# Designing a minibinder against a primosomal protein N domain

The binder covers a largely hydrophobic patch of strands and flanking loops on the primosomal protein N C-terminal domain-containing protein from Candidatus Aminicenantes bacterium. All structures and binding outcomes here are computed, not measured in the lab.

Target sequence: MREQLGYPPFSHLACLRLRGNSKKQTAEAVRDLSRGIRDILLRWPKRRKEIQVLGPVEAPISRIKGKYRWQILVKSKSASLLQHLLNEIERLSKKLLRSSGVHLILDVDPYQMI

Starting binder, 82 residues: SLREQVRRLRKAAEKEKKLVEEAKKKYGKITPDTKEWIAKAEKMAKLLKKMGDDPEALIPVLKEMGTELMFAYVGILQANSQ

Predicted complex (target, then binder):
Amino acid sequence: MREQLGYPPFSHLACLRLRGNSKKQTAEAVRDLSRGIRDILLRWPKRRKEIQVLGPVEAPISRIKGKYRWQILVKSKSASLLQHLLNEIERLSKKLLRSSGVHLILDVDPYQMI
Amino acid sequence: SLREQVRRLRKAAEKEKKLVEEAKKKYGKITPDTKEWIAKAEKMAKLLKKMGDDPEALIPVLKEMGTELMFAYVGILQANSQ
């Protein structure tokens, strides 16, 4: 597993996939979740530089018409820090996505990004 | 099997490379962070060419390359959106 070149451990990746049936409601929920994630990281001033968050961006339309899909990418060299953030995100999403019709799927170490 | 995982990761990386190349051609704004992710993916690709066929050694490098390509693609889209 360790590279002959002596490189440090590789990044751990999670893809937050959001899906909904309403274009406007899905985009709004995604923006709210993204803002909430930023708020979580602001409470971690010493550790937030160890996490990179990118997005949200709209994913390609699925084979099922009328589904709106968005993704947010999160990576960290610290598996434990990533898992801690994902736990906080899952808790936040239960509050923000309740009654919205928008669902969050956490895809850790995805084989396929699109 | 681990060999099947390597095949899936290689196939995914090829798709991701195409998406990044298409996005670079389509959009004008490429941020310094995105350039760094592209450079890291290129470094991993060069390493892979020098590696043997051991799936346990290949998988982490393929995953890192895929991560950097995913970040590069999303970085281009985000930098060029409202």

Binder helix 3 supplies most of the starting interface, lying across target strand residues L13, L54, L73 and K75 and reaching loop residues F10 and G55. Helix 1 meets target Y111 and I114. Each round changes the binder and is compared with the baseline, the best design so far.

## Round 1

Changing L to K at position 19 and Y to F at position 73 gives a far poorer predicted binder, with no reliable placement on the target. In helix 1, L19 rests against target I114, while Y73 in helix 3 has no steady contact. Putting a charge beside isoleucine may be costly, but the two changes cannot be separated.

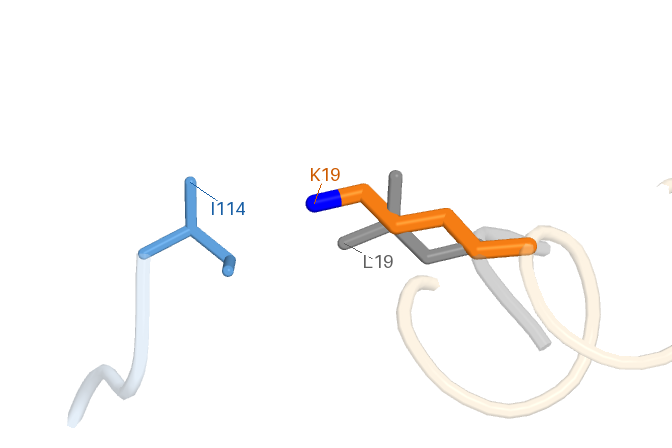
L to K at position 19, overlaid on the baseline pose, with the old side chain gray, the new one orange and target I114 blue. Throughout, dashed lines are the polar contacts of just the one model drawn; some don't hold up in repeat predictions, and the text doesn't count them.

## Round 2

With E to N at position 64 and E to M at position 68, the predicted effect is strongly negative. In baseline helix 3, E64 touches target F10 and hydrogen bonds to the target S11 backbone, while E68 forms a salt bridge with target K75. Asparagine is shorter and methionine uncharged, which may explain why no dependable complex emerges.

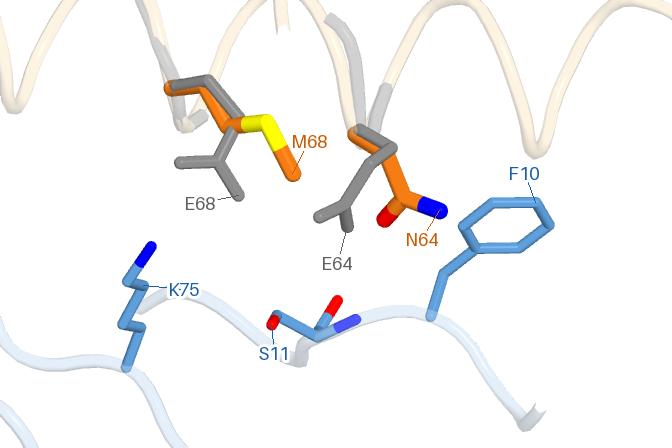
E to N at position 64 and E to M at position 68, overlaid on the baseline pose near target F10, S11 and K75.

## Round 3

Changing M to Q at position 44, M to R at position 70 and Q to F at position 78 yields a better predicted binder. All three enter the baseline.

F78 gives up glutamine's hydrogen bond to the target G55 backbone but lies against target L54, G55, P56 and V57, a plausible seat for an aromatic ring. R70 keeps methionine's contact with target L73, loses L13 and M113, and approaches the like-charged target R17. Position 44, in helix 2, has no steady contact either way. The pose shifts: binder K63 replaces Q5 against target Y111, binder L77 reaches target V57, and binder T67 leaves target K75. No single change can take the credit.

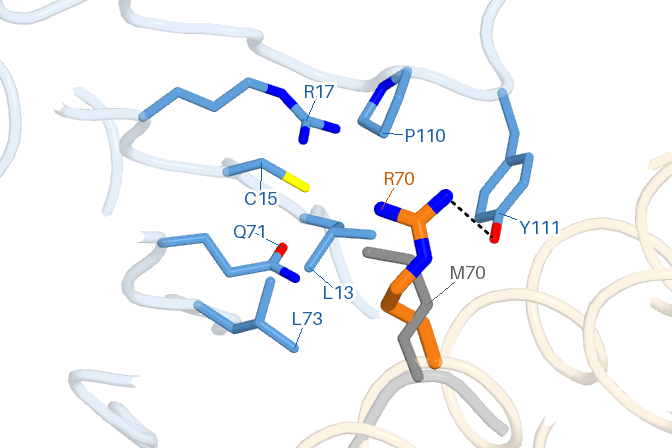
M to R at position 70, with target L13, R17, L73 and Y111.

## Round 4

The changes are E to T at position 64, R to A at position 70 and V to L at position 74, and the predicted effect is strongly negative. In the baseline, E64 bonds to the target S11 backbone, R70 touches target L73, and V74 nestles among target L54, V57 and L73. The variant's placement is uncertain, so lost reach and added crowding are only possible explanations.

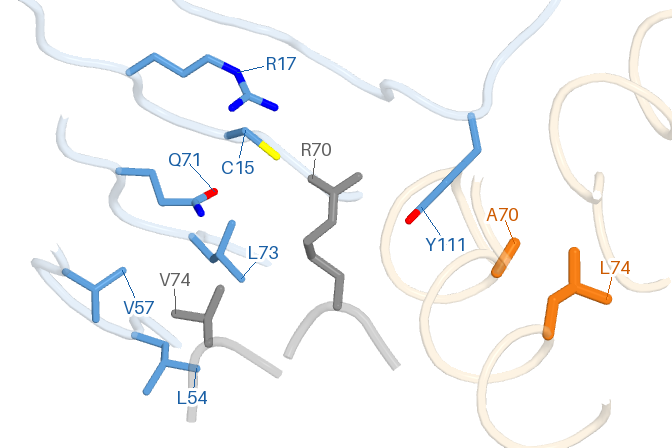
V to L at position 74 and R to A at position 70, overlaid on the baseline pose near target R17, L54, V57 and L73.

## Round 5

Q to M at position 5, D to N at position 54 and F to Y at position 71 make a much poorer predicted binder, without a trustworthy pose. Binder Q5 only grazes target Y111, and the binder's loop residue D54 has no steady partner. F71, however, sits among target L13, L54, L73, V74 and K75, where a hydroxyl may be hard to bury.

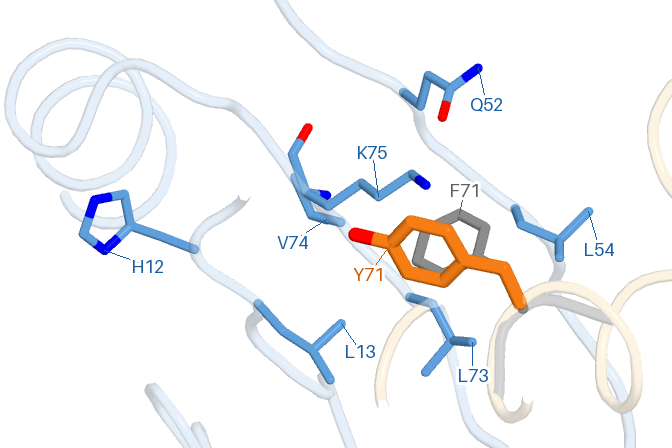
F to Y at position 71, overlaid on the baseline pose near target L13, L54, L73 and K75.

## Round 6

For A to M at position 12 and V to M at position 74, the predicted effect is negative. M12 turns a glancing contact with target Y111 into real packing. M74 keeps valine's partners and adds target Q71, but binder F78 loses target P56. The extra bulk may disturb the neighboring fit.

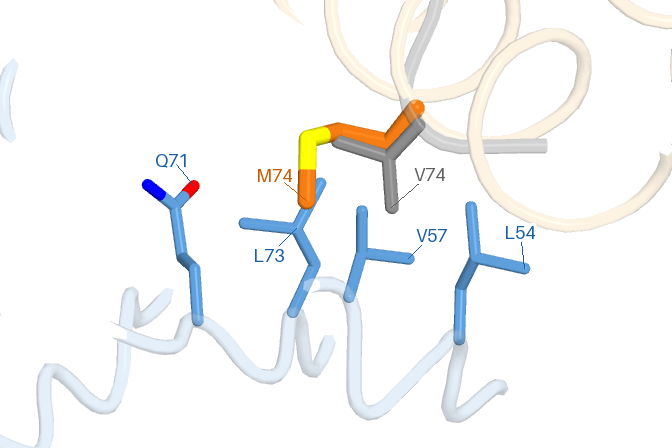
V to M at position 74, with target L54, V57, Q71 and L73.

## Round 7

Combining E to P at position 64 with F to Y at position 71 produces a far poorer predicted binder that cannot be placed reliably. Proline cannot make glutamate's bond to target S11 and may distort helix 3. Tyrosine again brings a hydroxyl to a mostly nonpolar site, though again not as the only change.

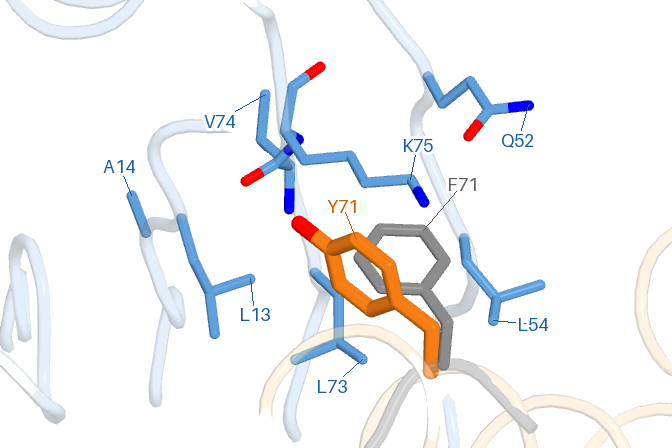
F to Y at position 71, overlaid on the baseline pose beside target L13, Q52, L54 and L73.

## Round 8

E to R at position 56 and L to Y at position 77 have a strongly negative predicted effect, leaving the complex poorly defined. Binder E56 has no steady target contact, while L77 leans on target V57. Tyrosine might fit badly there, or the charge reversal might unsettle helix 3.

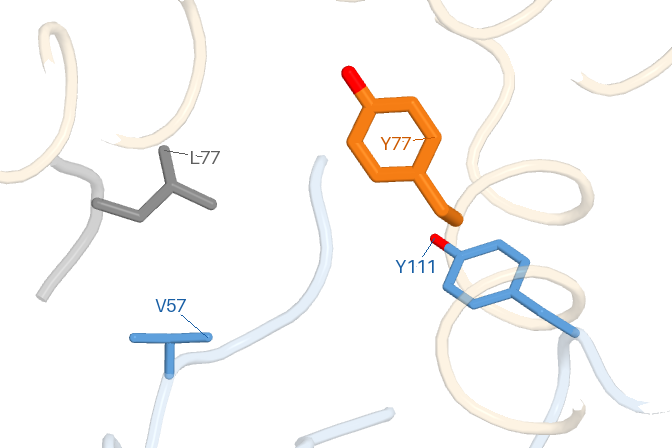
L to Y at position 77, overlaid on the baseline pose with target V57 and Y111.

## Round 9

With Q to M at position 44 and A to L at position 57, the predicted effect is positive. Both are carried forward, restoring the starting residue at 44. Neither old side chain has a steady contact, and binder M44 and L57 merely brush target P8 and Y7, respectively. Such light contacts do not explain the gain.

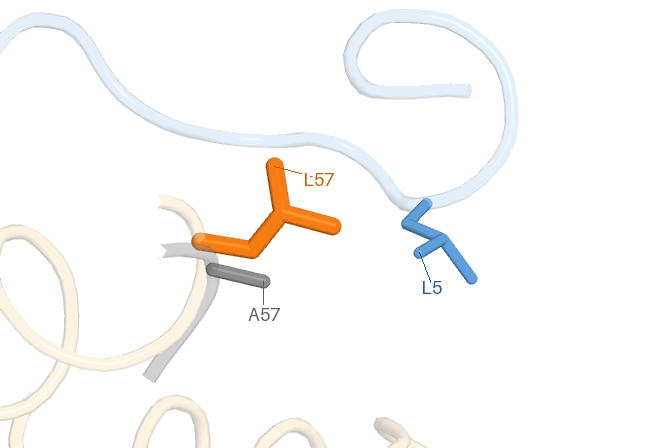
A to L at position 57, with target L5.

## Round 10

Changing L to M at position 47, E to R at position 68 and F to K at position 78 gives a much poorer predicted binder. In helix 2, position 47 goes from packing against target Y7 to skimming that loop. R68 loses the salt bridge to target K75, and K78 keeps only target V57 of the ring's partners. Either loss could matter.

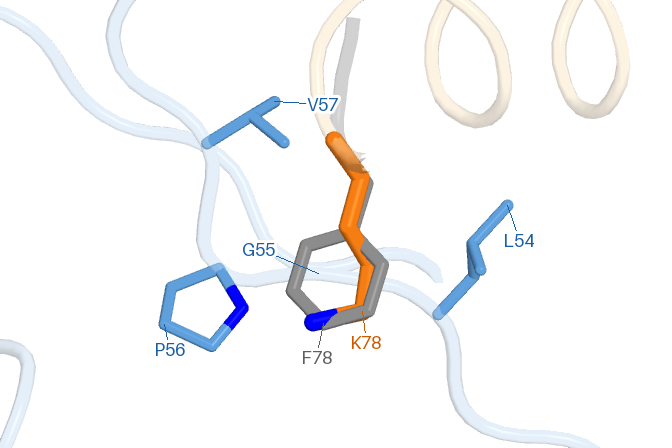
F to K at position 78, with target L54, G55, P56 and V57.

## Round 11

K to M at position 63 comes with R to I at position 70, and the predicted effect is strongly negative. M63 loses lysine's packing against target Y111 and its hydrogen bond to target Q112. I70 touches target M113, giving up arginine's contact with target L73 and bond to Y111, and the pose shifts. These losses seem to outweigh any relief from repulsion by target R17.

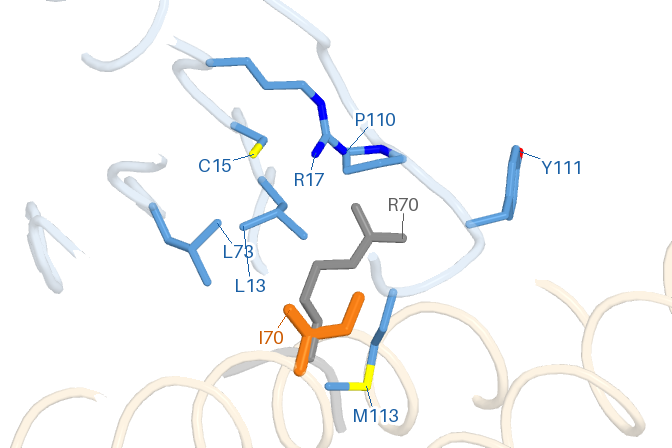
R to I at position 70, with target R17, L73, Y111 and M113.

## Round 12

After E to R at position 16 and F to Q at position 78, the design is a far poorer predicted binder. Position 16 only grazes target Y111 either way. Q78 regains the bond to the target G55 backbone but loses target L54 and P56, while binder G66 and R70 lose their bonds to target Y111. The pattern suggests that one hydrogen bond does not replace the ring's broad contact.

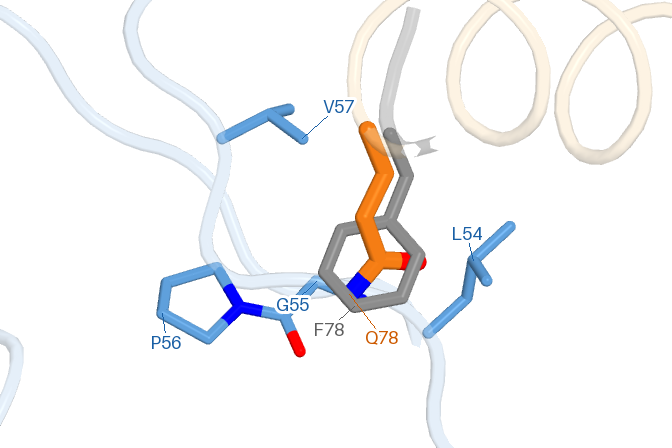
F to Q at position 78, with target L54, G55, P56 and V57.

## Round 13

K to R at position 43 and F to E at position 71 give a poorer predicted binder. Position 43, in helix 2, has no steady contact before or after. E71 forms a salt bridge with target K75 but abandons target L13, L54, L73 and V74. The charge pair may partly offset the lost hydrophobic packing.

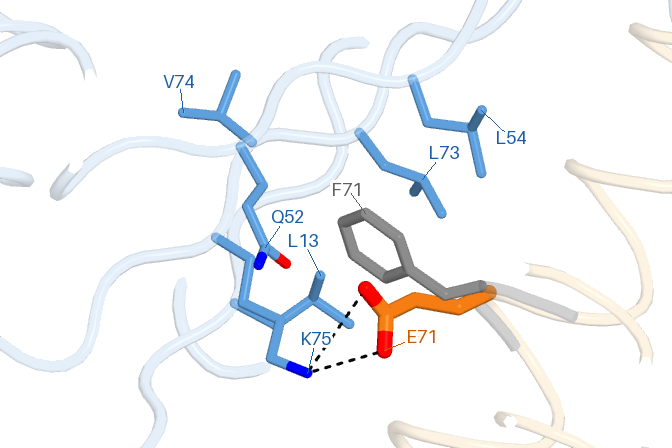
F to E at position 71, with target L13, L54, L73 and K75.

## Round 14

For F to V at position 71 and V to F at position 74, the predicted effect is strongly negative. V71 retains only target K75. F74 adds target G55 and Q71 to valine's partners, but binder R70 loses target L73 and binder F78 loses target L54. Where the bulk sits along the helix appears to matter.

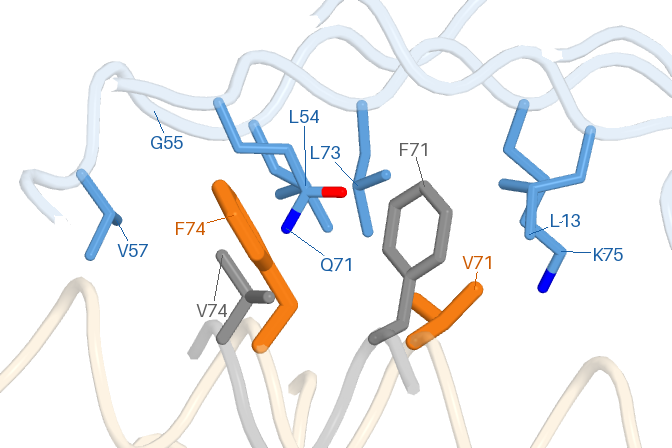
V to F at position 74 and F to V at position 71, with target L54, V57, L73 and K75.

## Round 15

R to Y at position 8, E to Q at position 64 and L to F at position 77 yield a much poorer predicted binder. Y8 trades arginine's packing and hydrogen bond at target I114 for contact with target M113. F77 moves from target V57 to target P60, and binder F78 loses target P56. Q64 preserves glutamate's contacts, so the other two changes are likelier causes.

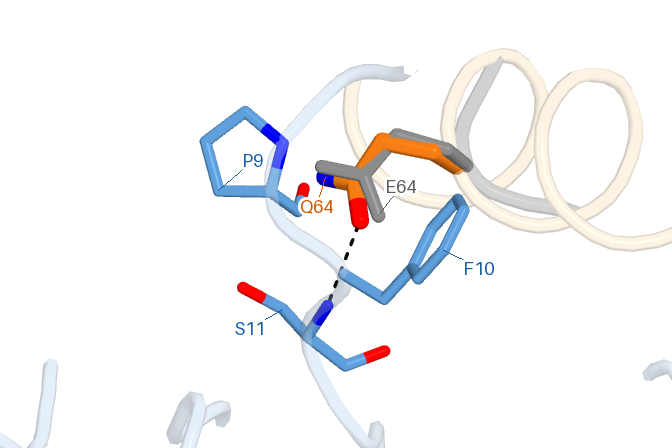
E to Q at position 64, with target P9, F10 and S11.

## Round 16

With L to M at position 47 and V to I at position 61, the predicted effect is about neutral, and the baseline stays. Both positions lose their packing against target Y7, suggesting that it contributes little. This also makes M47 a less likely cause of the drop in round 10.

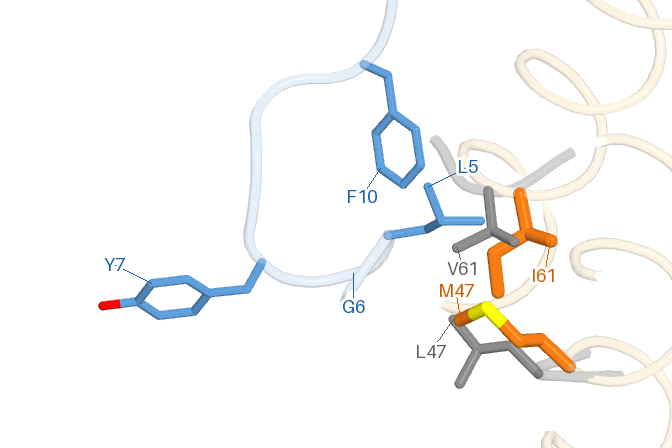
L to M at position 47 and V to I at position 61, with target L5, G6, Y7 and F10.

## What the target asks of a binder

The best design comes from round 9 and is a far better predicted binder than the start, with a confidently modelled interface. It carries A to L at position 57, M to R at position 70 and Q to F at position 78.

Final sequence: SLREQVRRLRKAAEKEKKLVEEAKKKYGKITPDTKEWIAKAEKMAKLLKKMGDDPELLIPVLKEMGTELRFAYVGILFANSQ

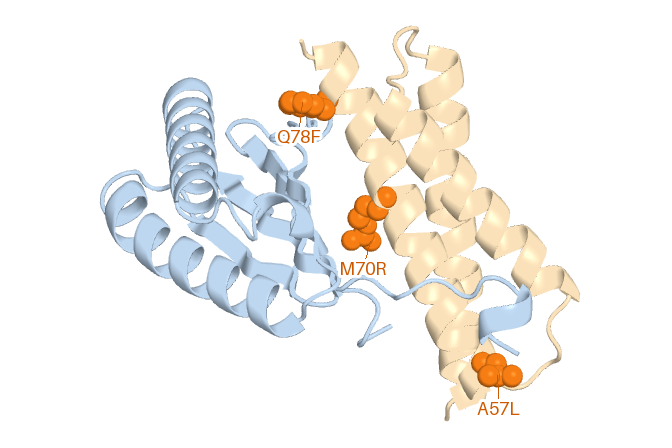
The final complex, with the target pale blue, the binder pale orange and side chains that differ from the start as orange spheres.

Because every round combines changes, preferences at single positions remain inferences. The predictions favor a hydrophobic face on helix 3: phenylalanine at 71 against the target strands, a compact valine at 74, leucine at 77 beside target V57, and phenylalanine at 78 over target L54 to V57.

Around that face, they favor long polar side chains: E64 at the target S11 backbone, E68 opposite target K75, and R8, K63 and R70 along the target's C-terminal loop. They argue against a hydroxyl, a charge or a smaller residue at 71, extra bulk at 74 or 77, polar residues at 78, and changes that remove the surrounding hydrogen bonds and salt bridge.